Interviewer: An aspartate in a loop of the target, flanked by a methionine and a histidine, pairs with two arginines of the starting binder. The target is a cupin 2 conserved barrel domain protein from Methanomicrobiales, and the binder is a 73-residue minibinder.

Target: MYHKNNKDAFDKGVVFFSDIEIESDKKEWYEHPACKGVFLKDLVTGKDTDGRFSYHLVRVQKNCEVMDHDHETQWEFNRVIGGKGVFLMGDKEIVLAPGQTFVTPPKIHHTVSAYDDELSLLAVFIPALA

Starting binder: GLTKPQQVQVIIDNLRATGMRLLAAFLRARAGLSADSPEAKRIVRNHRRASRRAKKYYQRKAARVLGRPVNFF

How do they meet?

Designer: Two binder helices and the C-terminal tail lie against the target's strands and loops, including that aspartate, Asp68. All structures and binding effects here are computed predictions, not experimental findings.

Interviewer: What does Met20Gln+Arg48Met do?

Designer: The predicted effect is positive, and this becomes the best design so far. On helix 1, Gln20 trades contact with target Cys64 for a hydrogen bond to the Asn63 backbone. On helix 2, Met48 gives up arginine's salt bridge to target Asp68 but packs more widely, adding His110 and Thr111 to a patch around Leu88 and Met89. Either mutation could be responsible.

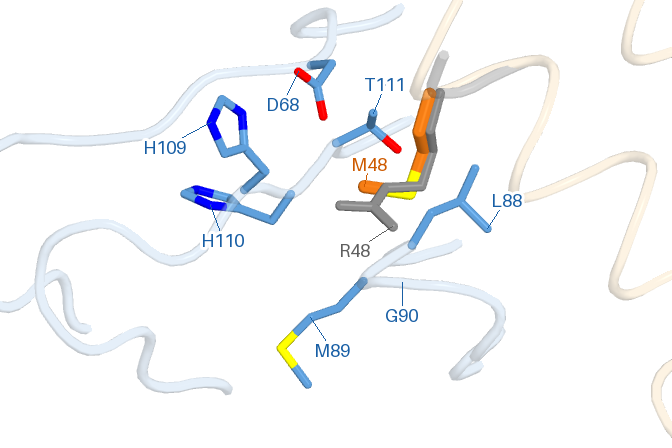
Arg48Met near target Asp68, Leu88 and His110, with the old side chain gray, the new one orange and target residues blue. Only one of the repeated predictions is pictured each time, with dashes for its possible hydrogen bonds; the discussion ignores those that don't recur across predictions.

Interviewer: And Leu27Arg+Phe73Asp on top of that?

Designer: It ranks higher, so both mutations carry forward. Leu27 has no steady contact, whereas Arg27 hydrogen-bonds to target Asn63, Ser113 and the Ala114 backbone. In the tail, Asp73 loses most of phenylalanine's packing and sits near the like-charged target Asp70. I infer that Arg27 outweighs a cost at 73.

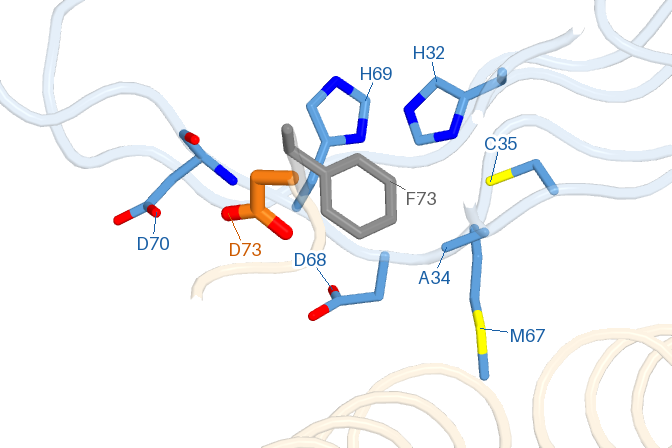
Phe73Asp beside target His32, Met67, His69 and Asp70.

Interviewer: What about Arg16Ala+Arg30Gln, both on helix 1?

Designer: Computed binding goes down. Ala16 loses arginine's salt bridge to target Glu31 and its hydrogen bonds to the His32 and Pro33 backbone. Gln30 reduces a salt bridge with target Glu93 to a hydrogen bond. Both losses may matter.

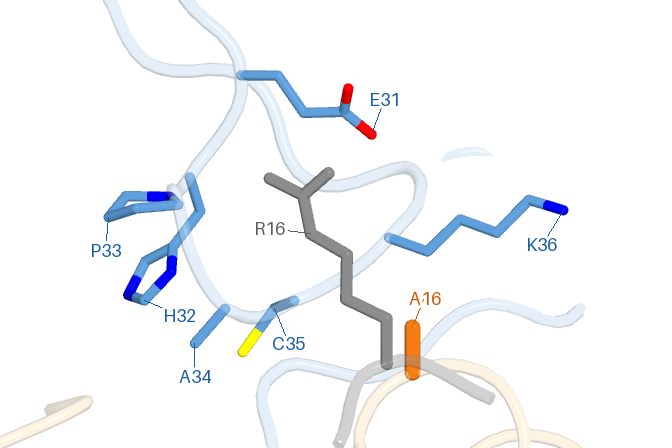
Arg16Ala by the target loop from Glu31 to Lys36.

Interviewer: How does Met48Phe+Lys55Arg fare?

Designer: It scores below the best design so far, although Arg55 on helix 2 adds a salt bridge to target Asp68. Phe48 touches much the same patch as methionine, so the contacts explain little. A rigid ring may fit less comfortably.

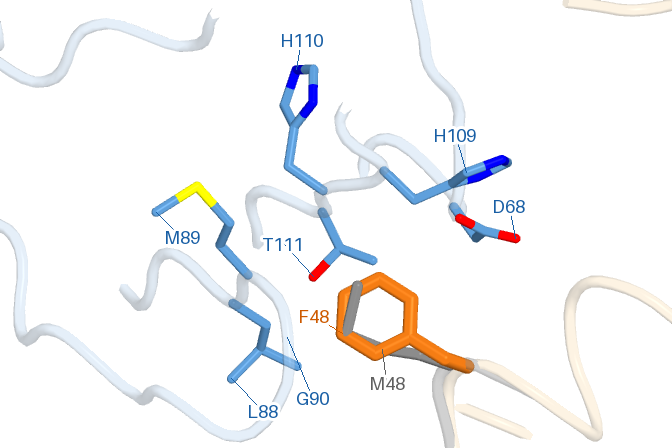
Met48Phe among target Leu88, Gly90 and His110.

Interviewer: And Arg16Asp+Lys55Tyr?

Designer: The predicted effect is strongly negative. Asp16 touches only target Lys36, abandoning Glu31 and the backbone of His32 and Pro33. Tyr55 rests against target His69 but loses lysine's hydrogen bond to the Asp68 backbone. Two positive charges also disappear from an acidic neighborhood.

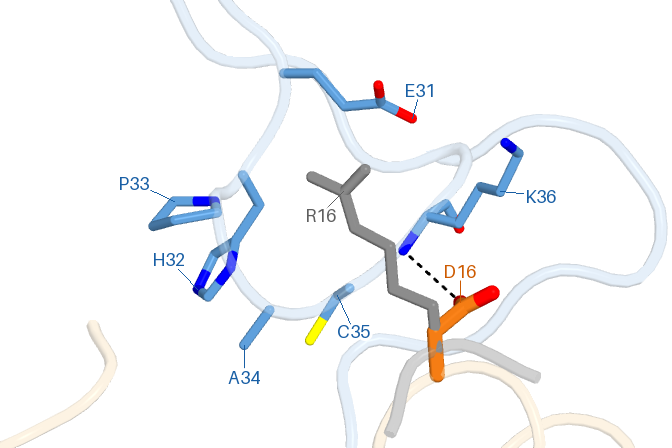
Arg16Asp near target Glu31, His32 and Lys36.

Interviewer: What happens with Gln20Lys+Arg52Met?

Designer: That variant comes out far behind in the prediction. Lys20 keeps the bond to the target's Asn63 backbone, though it puts a positive charge beside Lys36. Met52, on helix 2, loses the salt bridge to target Asp68 and only grazes it, leaving that carboxylate without its partner.

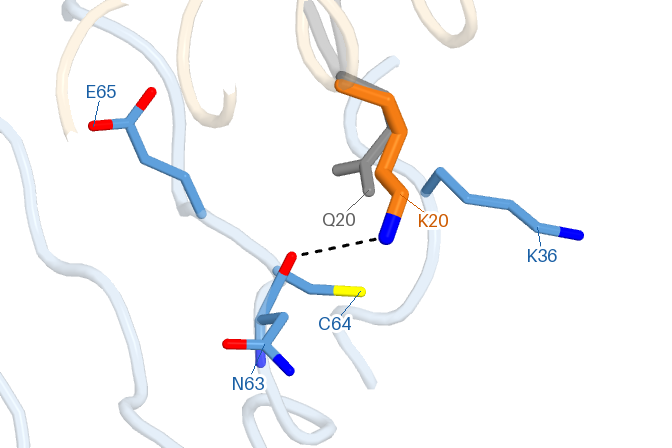
Gln20Lys beside target Lys36, Asn63 and Cys64.

Interviewer: Suppose we take Met48Arg+Ser51Asp?

Designer: It ranks far lower, and the prediction settles on no reliable binding arrangement. Methionine's broad packing and serine's contact with target Met67 are what is replaced. Since the starting design accommodates Arg48, I suspect the short acid near target Asp68, or the combination.

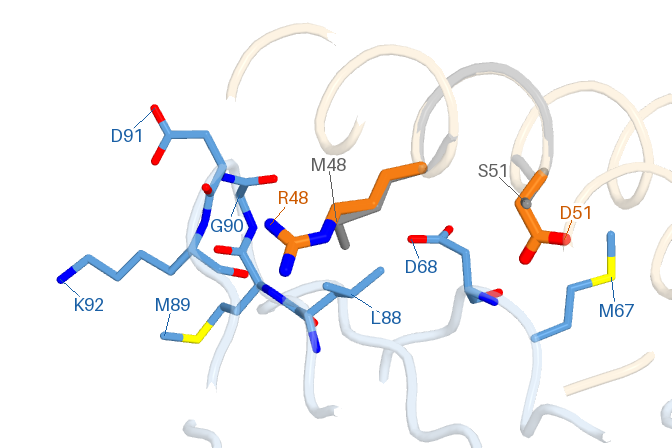
Met48Arg+Ser51Asp laid onto the earlier design's pose, near target Met67, Asp68 and Leu88.

Interviewer: And Arg27Leu+Arg52Glu?

Designer: Computed binding falls sharply, and again the binder cannot be placed with confidence. Leucine cannot make Arg27's hydrogen bonds, and Glu52 would face target Asp68 with the same charge. Earlier designs dock with Leu27, which points toward the charge reversal.

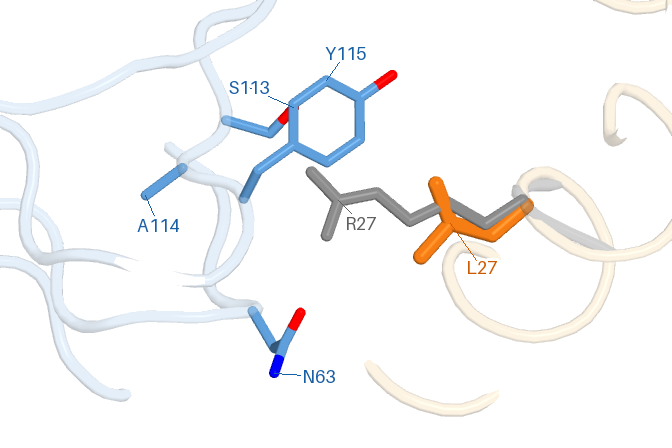
Arg27Leu laid onto the earlier design's pose, by target Asn63, Ser113 and Tyr115.

Interviewer: What of Phe26Tyr+Ala35Ile?

Designer: It ranks about level and is not kept. On helix 1, Tyr26 still lies against target Leu88 and adds a hydrogen bond to Glu93, with no evident net benefit. Ile35, in a binder loop, only brushes the target, as alanine does.

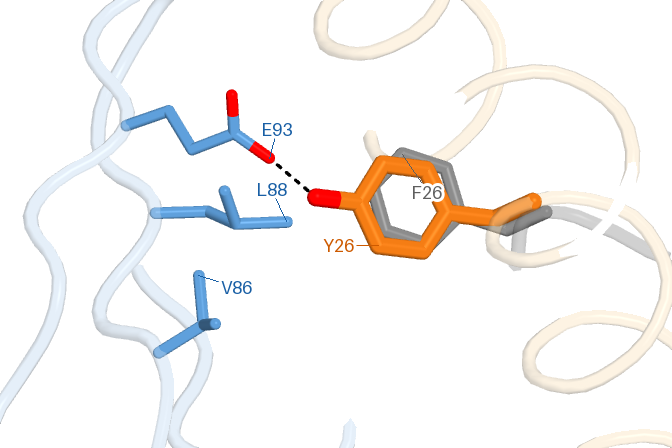
Phe26Tyr near target Val86, Leu88 and Glu93.

Interviewer: How about Lys55Arg+Asp73Phe?

Designer: Computed binding goes up, making this the best design so far. The restored Phe73 packs against target His32, Ala34, Cys35, Met67 and His69, and the likely repulsion from Asp70 is gone. Arg55 keeps the bond to the target's Asp68 backbone and adds contact with Met67 and His69. Both plausibly help.

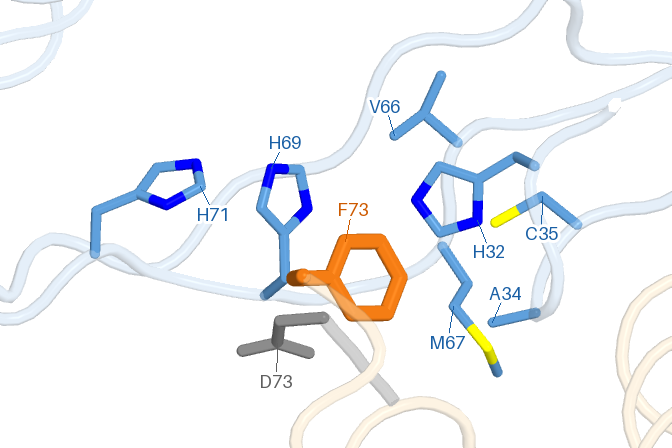
Asp73Phe among target His32, Ala34, Cys35, Met67 and His69.

Interviewer: What does Leu23Ala+Phe72Leu do to that design?

Designer: The predicted effect is negative. Ala23 on helix 1 loses target Cys64, and Leu72 in the tail loses target Pro33. Both smaller side chains cover less surface, which probably accounts for it.

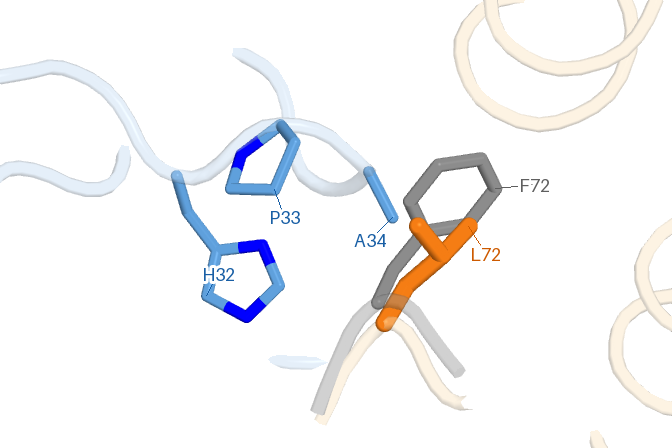
Phe72Leu beside target His32, Pro33 and Ala34.

Interviewer: And Met48Phe+Phe73His?

Designer: It scores far below the best design so far. Phe48 again covers roughly methionine's patch, but the more polar His73 leaves nearly all of phenylalanine's contacts and just skims target His32. That suggests a ring alone is insufficient at 73, though Phe48 may share the cost.

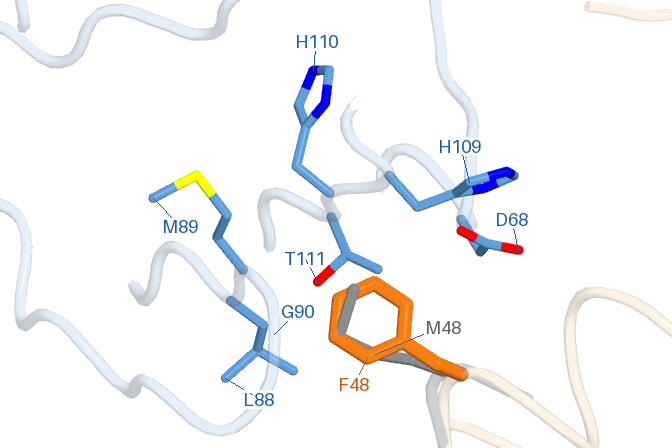
Met48Phe near target Asp68, Met89 and Thr111.

Interviewer: Where does Arg16Gln+Ser51Glu land?

Designer: The prediction is essentially unchanged, so it is not adopted. Gln16 loses the salt bridge to target Glu31 but keeps the hydrogen bonds to the His32 and Pro33 backbone, hinting that those matter more. Glu51 retains serine's bond to the target's Asp68 backbone and packs against Met67, perhaps offsetting its closeness to Glu65.

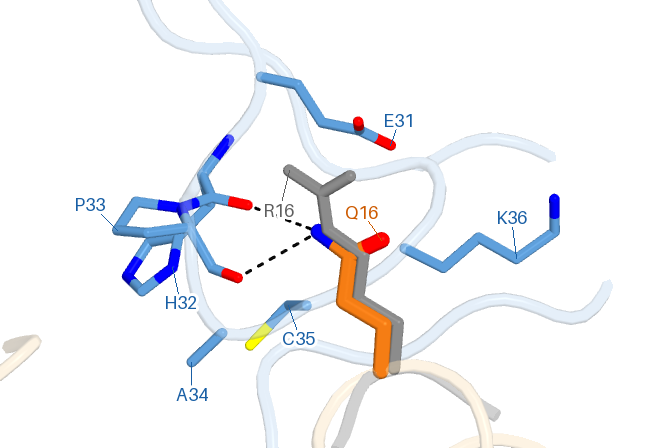
Arg16Gln along target Glu31, His32 and Pro33.

Interviewer: What about Leu15Gln+Phe73Arg?

Designer: This one ranks lower. Gln15 on helix 1 keeps target Ala34 but loses Met67. Arg73 exchanges phenylalanine's packing for a hydrogen bond to target Tyr30. Both put polar groups where nonpolar contact seems preferred.

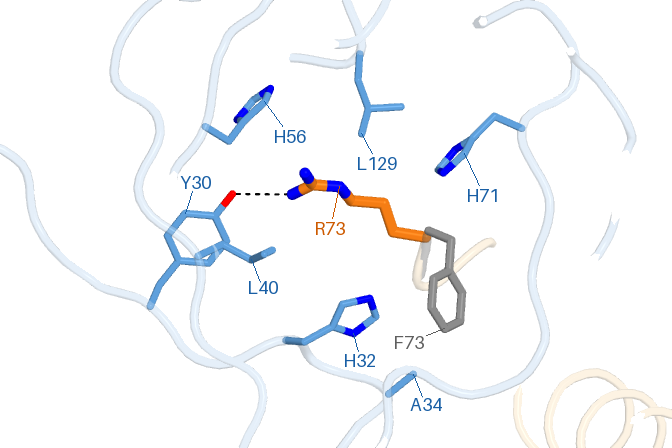
Phe73Arg near target Tyr30, His32 and Ala34.

Interviewer: And Leu23Lys+Ser51Asn?

Designer: The predicted effect is negative by a wide margin. Lys23 takes a hydrogen bond to the target's Ala114 backbone, while binder Arg27 loses its bonds to Ala114 and Ser113, and Gln20 its bond to Asn63. Asn51 keeps serine's hydrogen bond, so I suspect lysine disturbs its neighbors.

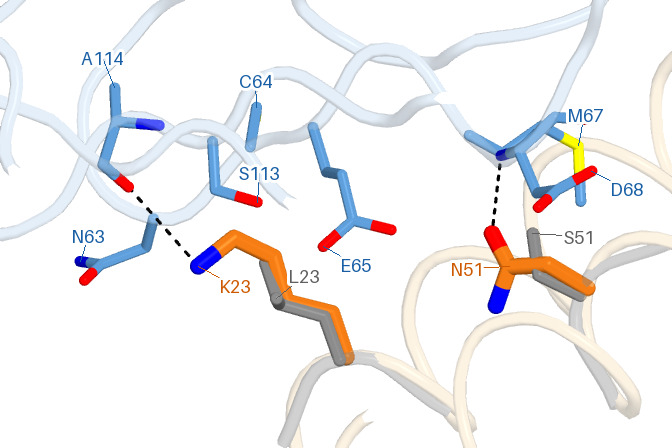
Leu23Lys+Ser51Asn near target Asn63, Glu65, Asp68 and Ala114.

Interviewer: How does Phe26Ile+Arg45Tyr compare?

Designer: It comes out behind in the prediction. Ile26 hardly reaches target Leu88, and Tyr45 on helix 2 loses arginine's salt bridge to target Asp91. Binder Arg27 also shifts from target Ser113 and Ala114 to Asp116, so several changes could contribute.

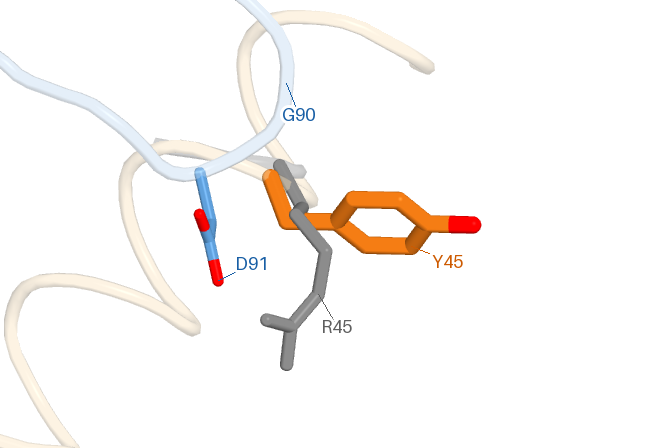
Arg45Tyr beside target Gly90 and Asp91.

Interviewer: And Arg16Glu+Arg55Glu?

Designer: Computed binding drops steeply. Glu16 sits near target Glu31 and loses the backbone hydrogen bonds, while Glu55 sits near target Asp68. Repulsion at both places is the likely reason.

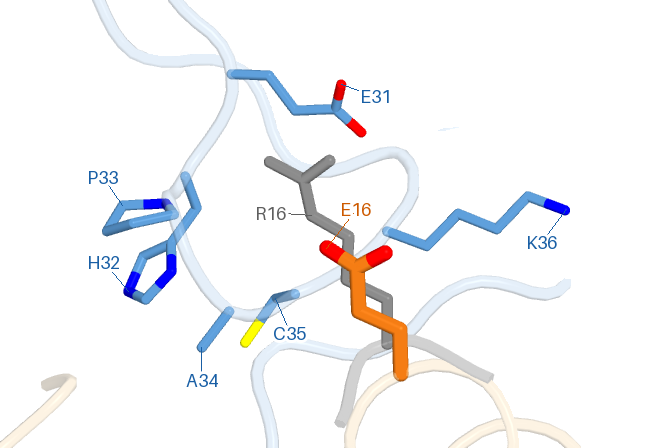
Arg16Glu by target Glu31, Ala34 and Lys36.

Interviewer: What follows from Ala35Leu+Arg52Ser?

Designer: It scores about the same, and the best design so far stands. Leu35 gains contact with target Glu93. Ser52 loses the salt bridge to target Asp68 but hydrogen-bonds to it, and binder Arg55 takes over the charge pairing. That may explain why this variant tolerates losing Arg52.

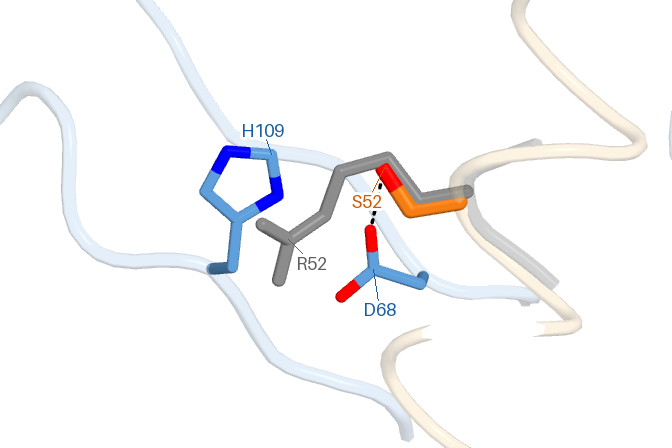
Arg52Ser beside target Asp68 and His109.

Interviewer: And Gly19Met+Met48His?

Designer: The variant ranks lower. Met19 on helix 1 gains packing on target Met67, but binder Ile12, Leu15 and Arg16 lose contacts with target Pro33 or Ala34. His48 hydrogen-bonds to target Asp68, Thr111 and the Gly90 backbone while losing Met89 and His109. The new bonds apparently fail to repay the lost packing.

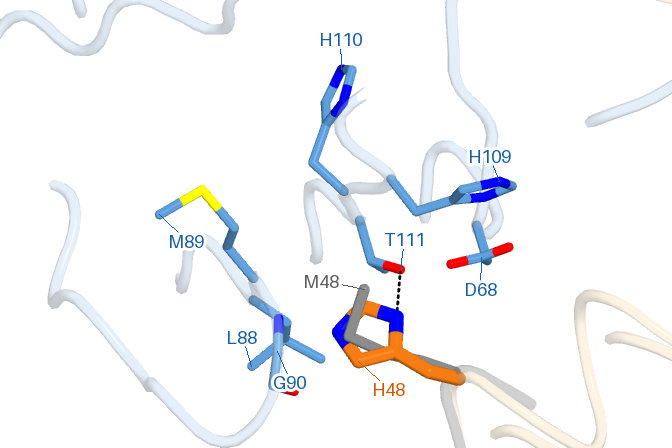
Met48His among target Asp68, Gly90 and Thr111.

Interviewer: Which design is best overall?

Designer: The one carrying Met20Gln+Leu27Arg+Arg48Met+Lys55Arg, with Phe73 back in place. It ranks far higher than the start, and its predicted interface is confident.

Final binder: GLTKPQQVQVIIDNLRATGQRLLAAFRRARAGLSADSPEAKRIVRNHMRASRRARKYYQRKAARVLGRPVNFF

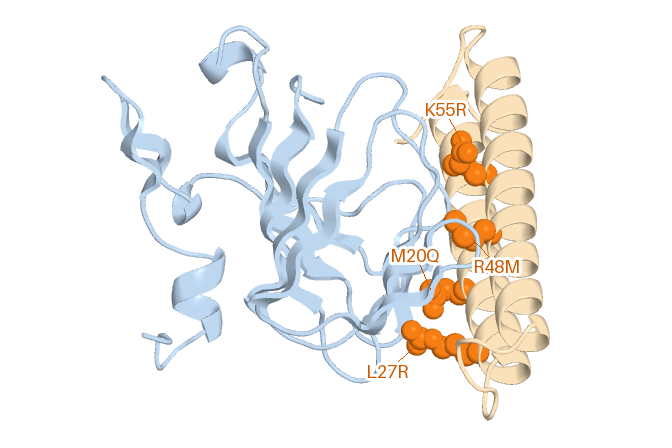
The final complex, with the target pale blue, the binder pale orange and side chains that differ from the start as orange spheres.

Interviewer: So what does this target want from a binder?

Designer: The predictions favor nonpolar packing alongside well-placed hydrogen-bond donors, though paired mutations leave individual credit uncertain. For packing, they favor flexible Met48 against target Leu88, Met89 and His110, and Phe73 against target His32, Cys35 and Met67. Binder Leu15, Leu23, Phe72 and an aromatic at 26 support these.

On the polar side, they favor arginine or glutamine at 16 for the target's His32 and Pro33 backbone, Gln20 for its Asn63 backbone, and Arg27 for its Asn63, Ser113 and Ala114. Binder Arg30 and Arg45 pair with target Glu93 and Asp91. Target Asp68 appears to want a positive partner, from binder Arg52 or Arg55.

The predictions disfavor variants with acids at binder positions 16, 52 or 55, rings at 48, lysine at 20 or 23, smaller side chains at 23 and 72, or polar replacements for Phe73.